# Antibody Fv variants against a galactitol-specific phosphotransferase IIB component

The target is the galactitol-specific phosphotransferase enzyme IIB component from Clostridia, possibly a single domain of it. Its site comprises a glycine-rich loop, the helix that follows, and neighboring surface. All structures and binding outcomes here come from computation, not experiment.

Target sequence: MKAKINIAVACGGGIFTTTVVTDKIKEILKKEKIPFSINPHKITEVPNLEGYDLIVVTGKTNAKNKAGAPVMLGLPLFTGVGAEQFTEELLEAVKKIMDE

Starting Fv: VH: EVQLVESGPALVKPTQTLTLTCSFSGFSLSTSEVAISWIRQPPGKALEWLALIDFFEGSDYITYSSSLKTRLTISKDTSKSQVVLTMTNMDPVDTATYYCARWFGLGENGELAIALWGRGTLVTVSS VL: QPVLTQPPSASGTPGQRVTISCSGSSSSTSLKGVSWYQQVPGTAPKLLIYGDTKRASGVPDRFSGSKSATSASLAISGLQSEDEADYYCAAVDLSGIIRVVFGGGTKLTVL

Numbering is sequential along each chain. Binder residues are marked heavy or light, and all others belong to the target. Initially, both chains surround target Phe16, while heavy CDR-H2 lies against Gly14 and the start of the helix. Each variant is built on and compared with the current lead, beginning with the starting Fv.

## CDR-H2 and the target helix

Heavy F56T/light K32F replaces a ring resting on target Thr17 and a lysine paired with Asp23. The mutant should bind about as well as the current lead and is not retained. Heavy Thr56 only skims the glycine loop, while light Phe32 meets Phe16 and Thr19, perhaps offsetting the lost salt bridge.

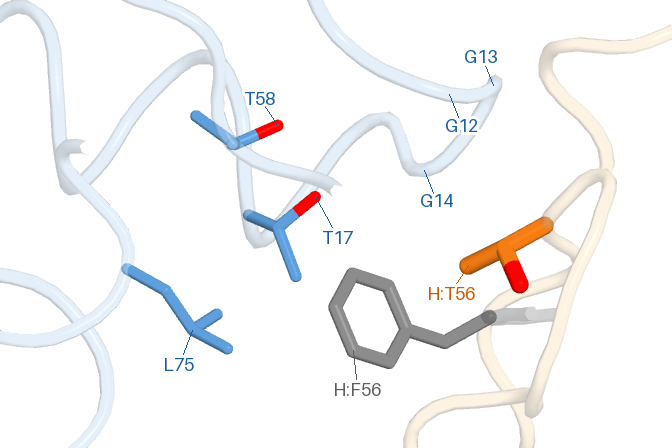
Heavy F56T near target Gly12–Gly14 and Thr17, with the old side chain gray, the new one orange and target residues blue. These views use one predicted model apiece and draw its polar contacts as dashes; some don't hold up in repeat predictions, and the text doesn't count them.

Heavy D54I/G105Y changes an aspartate that hydrogen-bonds to the target backbone at Ile15, Phe16 and Thr17, and a glycine grazing Ile15. Were the binder to adopt both, the predicted result would be weaker binding. No reliable pose emerges. Isoleucine cannot accept those hydrogen bonds, though the bulky tyrosine may also interfere.

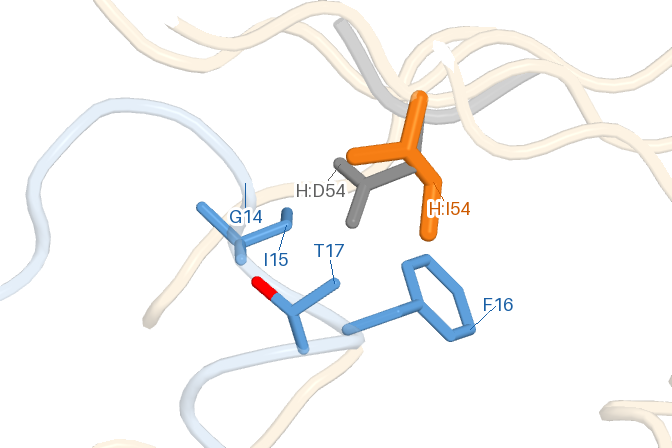
Heavy D54I, laid onto the earlier design's pose, with target Gly14–Thr17.

Heavy L52Q/D54G alters the same aspartate and a leucine against target Phe16. For predicted binding, the pair is very harmful. The pose is again uncertain, but losing the carboxylate and placing a polar group beside Phe16 are both plausible causes.

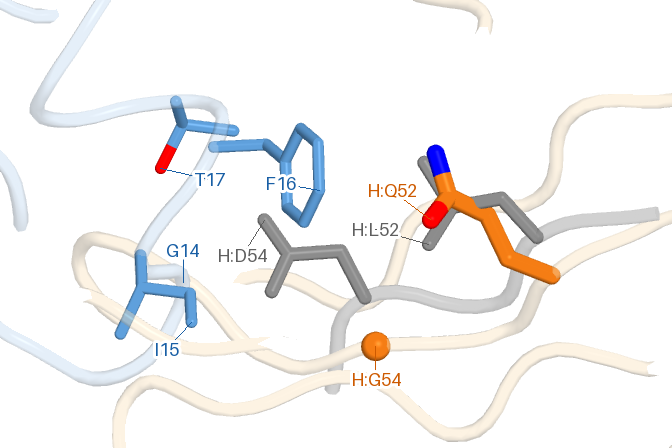
Heavy L52Q/D54G, laid onto the earlier design's pose, with target Gly14–Thr17.

Heavy F56H/light I98L changes residues touching target Thr17 and Phe16, respectively. The net prediction is essentially unaffected binding, so the current lead stays. Heavy His56 makes only glancing contacts, and light Leu98 still meets Phe16, suggesting that a similar aliphatic side chain suffices there.

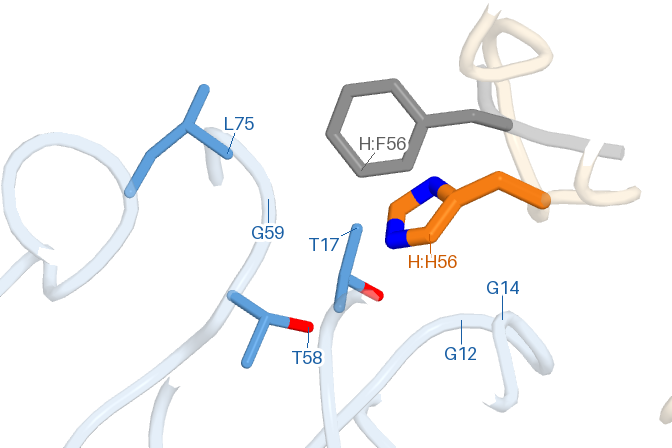
Heavy F56H near target Gly14, Thr17, Thr58 and Gly59.

## CDR-H3 and the helix flank

Heavy G110Q/L112A replaces a glycine just reaching target Thr19 and a leucine covering Ile15, Phe16 and Thr19. The computed effect on binding is negligible, and the pair is set aside. Heavy Gln110 reaches Pro40, whereas heavy Ala112 retains only Phe16, so a gain and a loss may cancel.

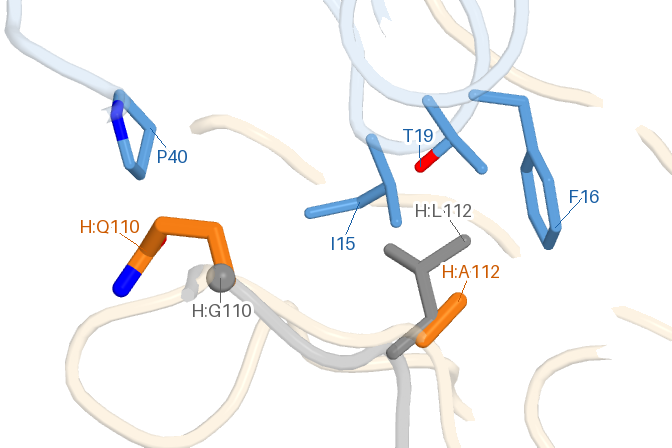
Heavy G110Q/L112A with target Ile15, Phe16, Thr19 and Pro40.

Heavy G110Q/light K32R changes that glycine again, along with the lysine paired with target Asp23. This mutant should bind more avidly and becomes the current lead. Heavy Gln110 lies against Pro40, light Arg32 preserves the salt bridge, and light Leu94 gains Thr19. Wider coverage with heavy Leu112 intact may explain the gain, though neither mutation is tested alone.

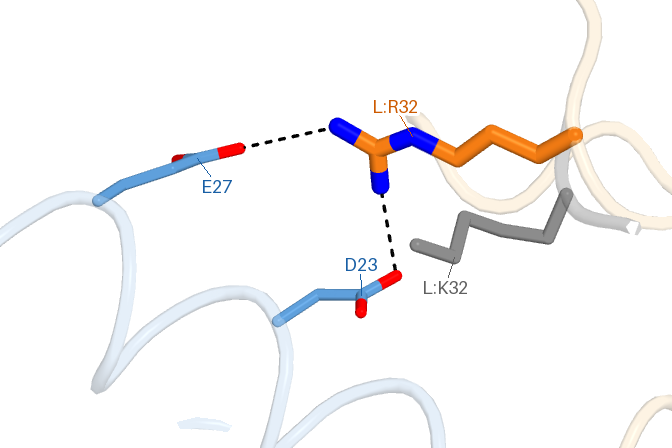
Light K32R with target Asp23 and Glu27.

## The glycine loop and Phe16

Heavy S32D/D54R alters a serine brushing target Gly12 and Gly13, and the aspartate bonded to the Ile15 and Phe16 backbone. Adopting both would bring a large predicted loss of binding. The model finds no dependable pose. A helix's first turn exposes backbone NH groups, which should suit a carboxylate much better than arginine.

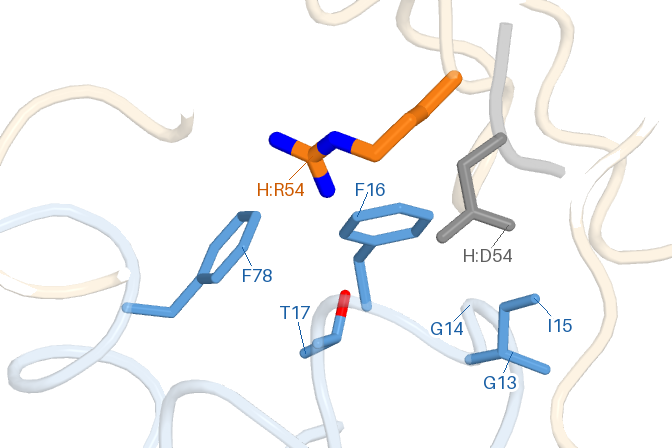
Heavy D54R with target Gly13–Thr17 and Phe78.

Heavy S32Q/D54E revisits the same loop and backbone contacts. For modelled binding, the pair is inconsequential, and the current lead stands. Heavy Gln32 has no persistent contact, but heavy Glu54 hydrogen-bonds to the backbone of Ile15, Phe16 and Thr17, with a further bond to Thr17. A longer carboxylate can apparently do the same job.

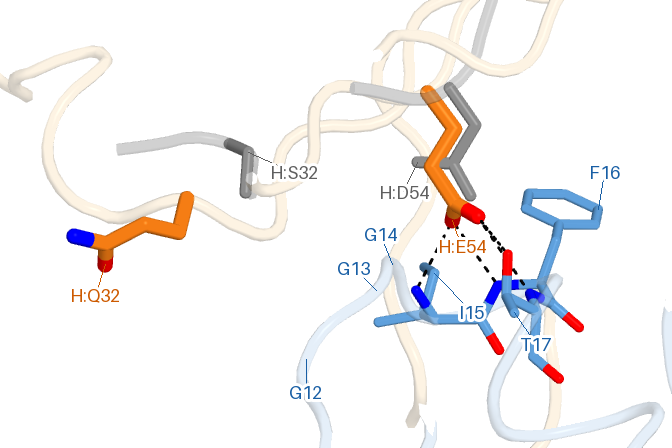
Heavy S32Q/D54E with target Gly12–Thr17.

Heavy S32N/light I98F changes the loop-facing serine and an isoleucine against target Phe16. Overall, predicted binding is far poorer. Heavy Asn32 makes no steady contact, and although light Phe98 still touches Phe16, light Leu94 loses Thr19 and Val20. The larger ring may unseat CDR-L3, but its effect is not isolated.

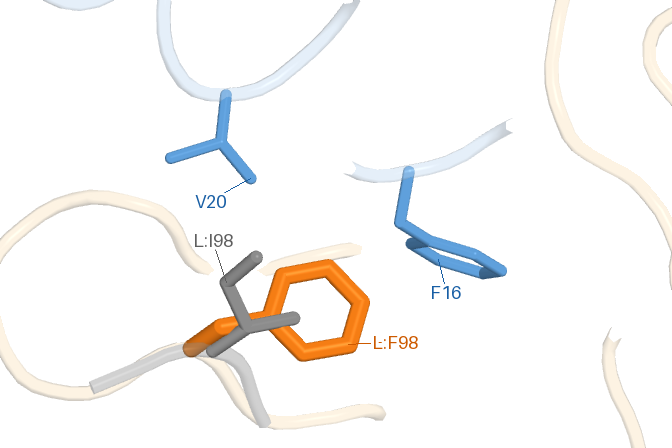
Light I98F with target Phe16 and Val20, the old binder laid onto the new pose.

Heavy F56G/G105A removes a ring contacting target Thr17 and Leu75 and adds a methyl group to a glycine grazing Ile15. The computed effect is favorable, and both mutations join the current lead. Heavy Gly56 only skims Gly13 and Gly14, and heavy Ala105 remains marginal at Ile15. These contacts do not explain the gain, although glycine might let CDR-H2 settle more comfortably.

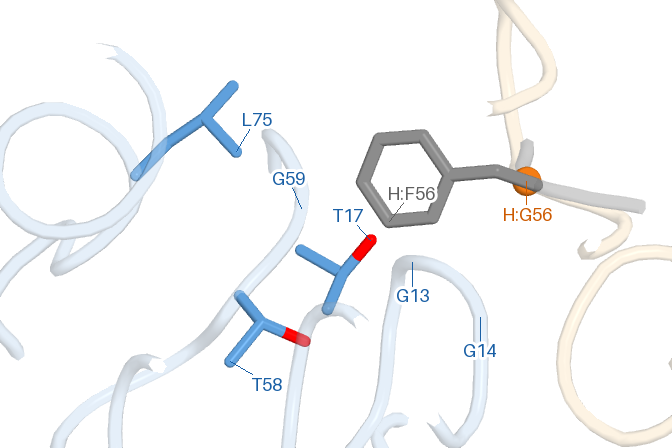
Heavy F56G near target Gly13, Gly14, Thr17 and Leu75.

Heavy S32A/E57L replaces the serine beside target Cys11–Gly14 and a glutamate whose backbone bonds to that of Gly12. The mutant should bind much as the current lead does and is not retained. Both new residues contact Gly12, and heavy Leu57 also reaches Ile43, while light Arg32 loses Thr19. The backbone bond survives, consistent with its needing no particular side chain.

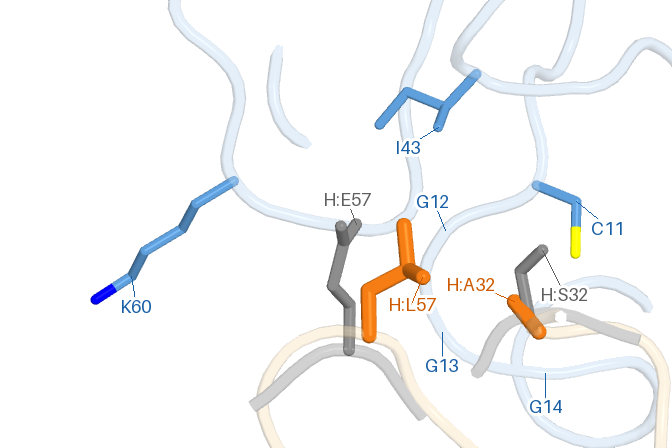
Heavy S32A/E57L with target Cys11–Gly14 and Ile43.

Heavy D54K/F104I changes the aspartate at the target helix's first turn and a phenylalanine just touching Ile15. With both, the binder would suffer a large predicted loss of binding. The pose shifts: heavy Lys54 bonds to the Gly13 backbone and Thr17, heavy Ile104 has no lasting contact, and heavy Phe55 loses its bond to Gly14. Lysine probably cannot replace an acceptor at the helix end.

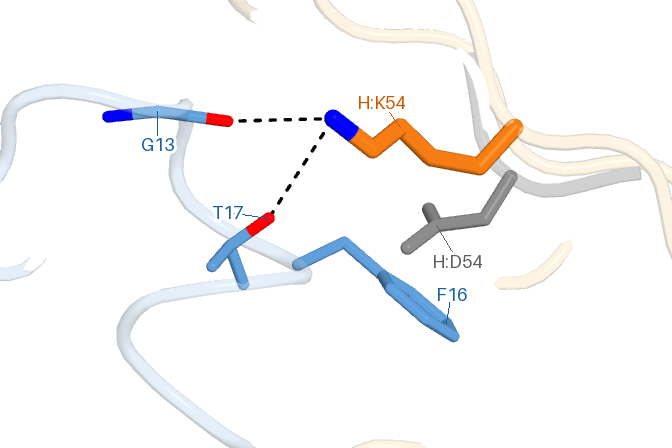
Heavy D54K with target Gly13, Phe16 and Thr17, the old binder laid onto the new pose.

## The center and rim of the site

Heavy A105M/light R32Y replaces an alanine near target Ile15 and an arginine that touches Thr19 and pairs with Asp23. For predicted binding, the combination is harmful. Heavy Met105 presses against Ile15, and light Tyr32 contacts Asp23 and hydrogen-bonds to Glu27. The lost salt bridge or crowding by methionine could be responsible.

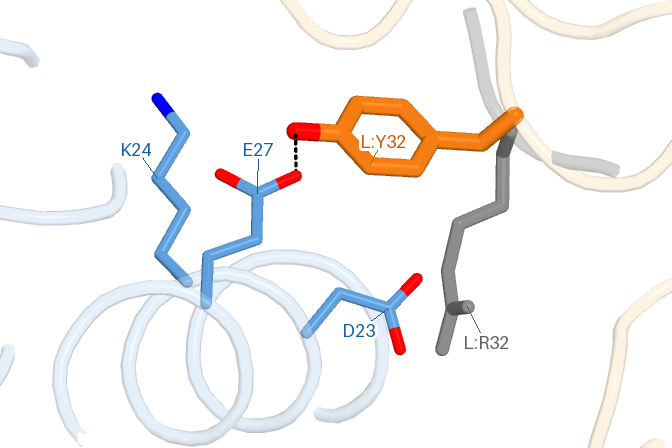
Light R32Y with target Asp23, Lys24 and Glu27, the old binder laid onto the new pose.

Heavy D54S/Y61L alters the backbone-binding aspartate and a tyrosine against target Phe78. The net prediction is much poorer binding. Heavy Leu61 touches Phe16 and Phe78, but heavy Ser54 only contacts Phe16, and the heavy Phe55 bond to Gly14 disappears. Serine seems an inadequate substitute for the carboxylate's hydrogen bonds.

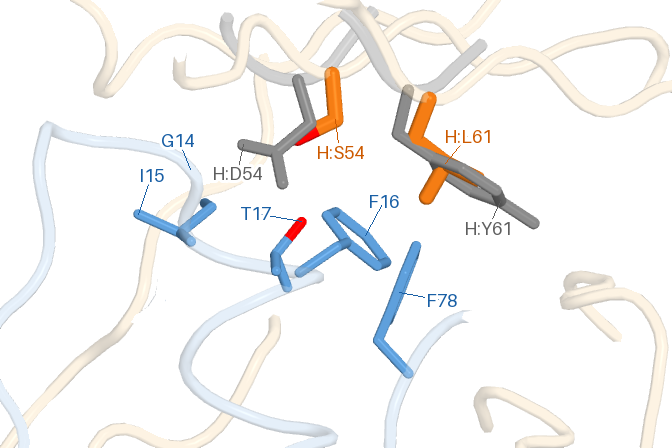
Heavy D54S/Y61L with target Gly14–Thr17 and Phe78.

Heavy S32A/E33D changes the serine beside the target's glycine loop and a glutamate salt-bridged to Lys42. The computed effect is about neutral, leaving the current lead in place. Heavy Ala32 skims the loop, and the shorter heavy Asp33 only brushes Ile15 and Lys42. That salt bridge therefore appears to contribute little.

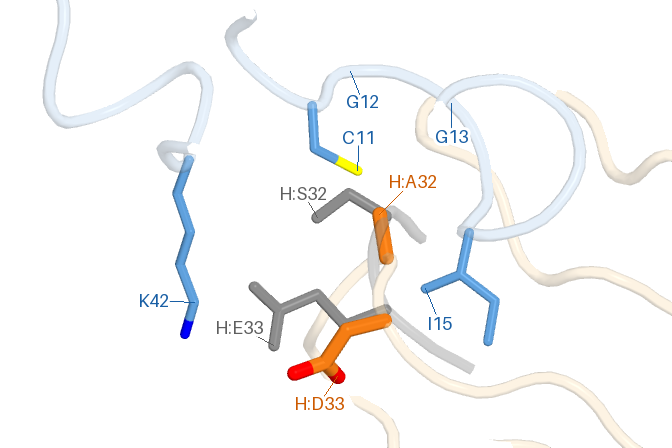
Heavy S32A/E33D with target Cys11–Gly13, Ile15 and Lys42.

Heavy Y61S/Q110T shortens residues lying against target Phe78 and Pro40, respectively. This mutant should bind less avidly than the current lead. Heavy Ser61 still meets Phe78, but heavy Thr110 loses Pro40 and merely grazes Thr19. Reduced coverage at either edge may account for the decline.

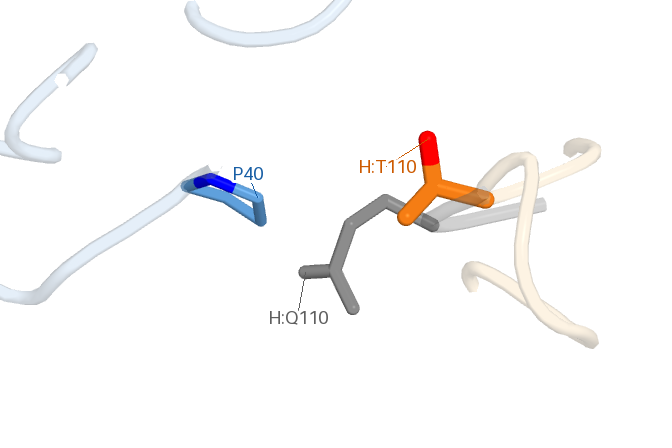
Heavy Q110T with target Pro40.

Heavy F55W/light R32G changes a phenylalanine whose backbone bonds to target Gly14 and the arginine contacting Thr19 and Asp23. Adopting the pair would weaken predicted binding. Heavy Trp55 loses the backbone bond, and light Gly32 has no stable contact. Either loss could matter.

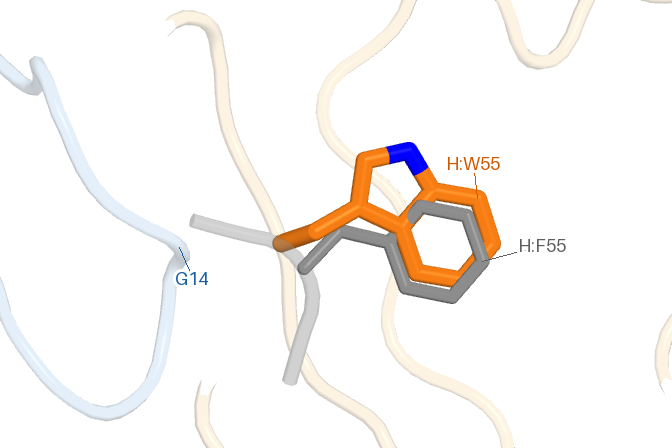
Heavy F55W with target Gly14.

## What the target favors

The best design carries heavy F56G/G105A/G110Q and light K32R. It is predicted to bind far better than the starting Fv, with moderate confidence in the modelled interface.

Final Fv: VH: EVQLVESGPALVKPTQTLTLTCSFSGFSLSTSEVAISWIRQPPGKALEWLALIDFGEGSDYITYSSSLKTRLTISKDTSKSQVVLTMTNMDPVDTATYYCARWFALGENQELAIALWGRGTLVTVSS VL: QPVLTQPPSASGTPGQRVTISCSGSSSSTSLRGVSWYQQVPGTAPKLLIYGDTKRASGVPDRFSGSKSATSASLAISGLQSEDEADYYCAAVDLSGIIRVVFGGGTKLTVL

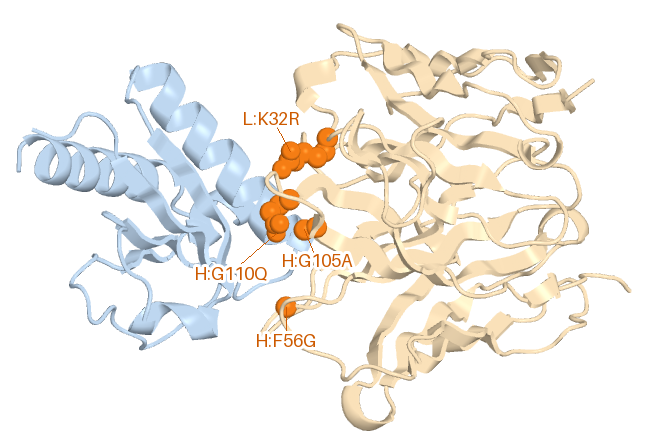
The final complex, with the target pale blue, the binder pale orange and side chains that differ from the start as orange spheres.

The predictions most consistently favor a carboxylate at heavy 54, facing the backbone of target Ile15–Thr17. Aspartate or glutamate serves, whereas every variant with a neutral or basic replacement fares worse, although each carries a second mutation.

Target Phe16 sits among hydrophobic side chains: heavy Ala35, Leu52, Trp103 and Leu112, and light Val92 and Ile98. Leucine is tolerated at light 98, while phenylalanine there and glutamine at heavy 52 are suspect. Along the glycine loop, the favored design keeps backbone bonds from heavy 55 and 57 and needs no ring at heavy 56.

At the rim, the predictions favor heavy Gln110 reaching Pro40, heavy Tyr61 against Phe78, and light Arg32 pairing with Asp23, although an early variant loses that salt bridge without a net penalty. Heavy 32 and 33 allow some variation. Large residues at heavy 55 or 105 and shorter ones at heavy 61 or 110 appear only in poorer variants and are best avoided.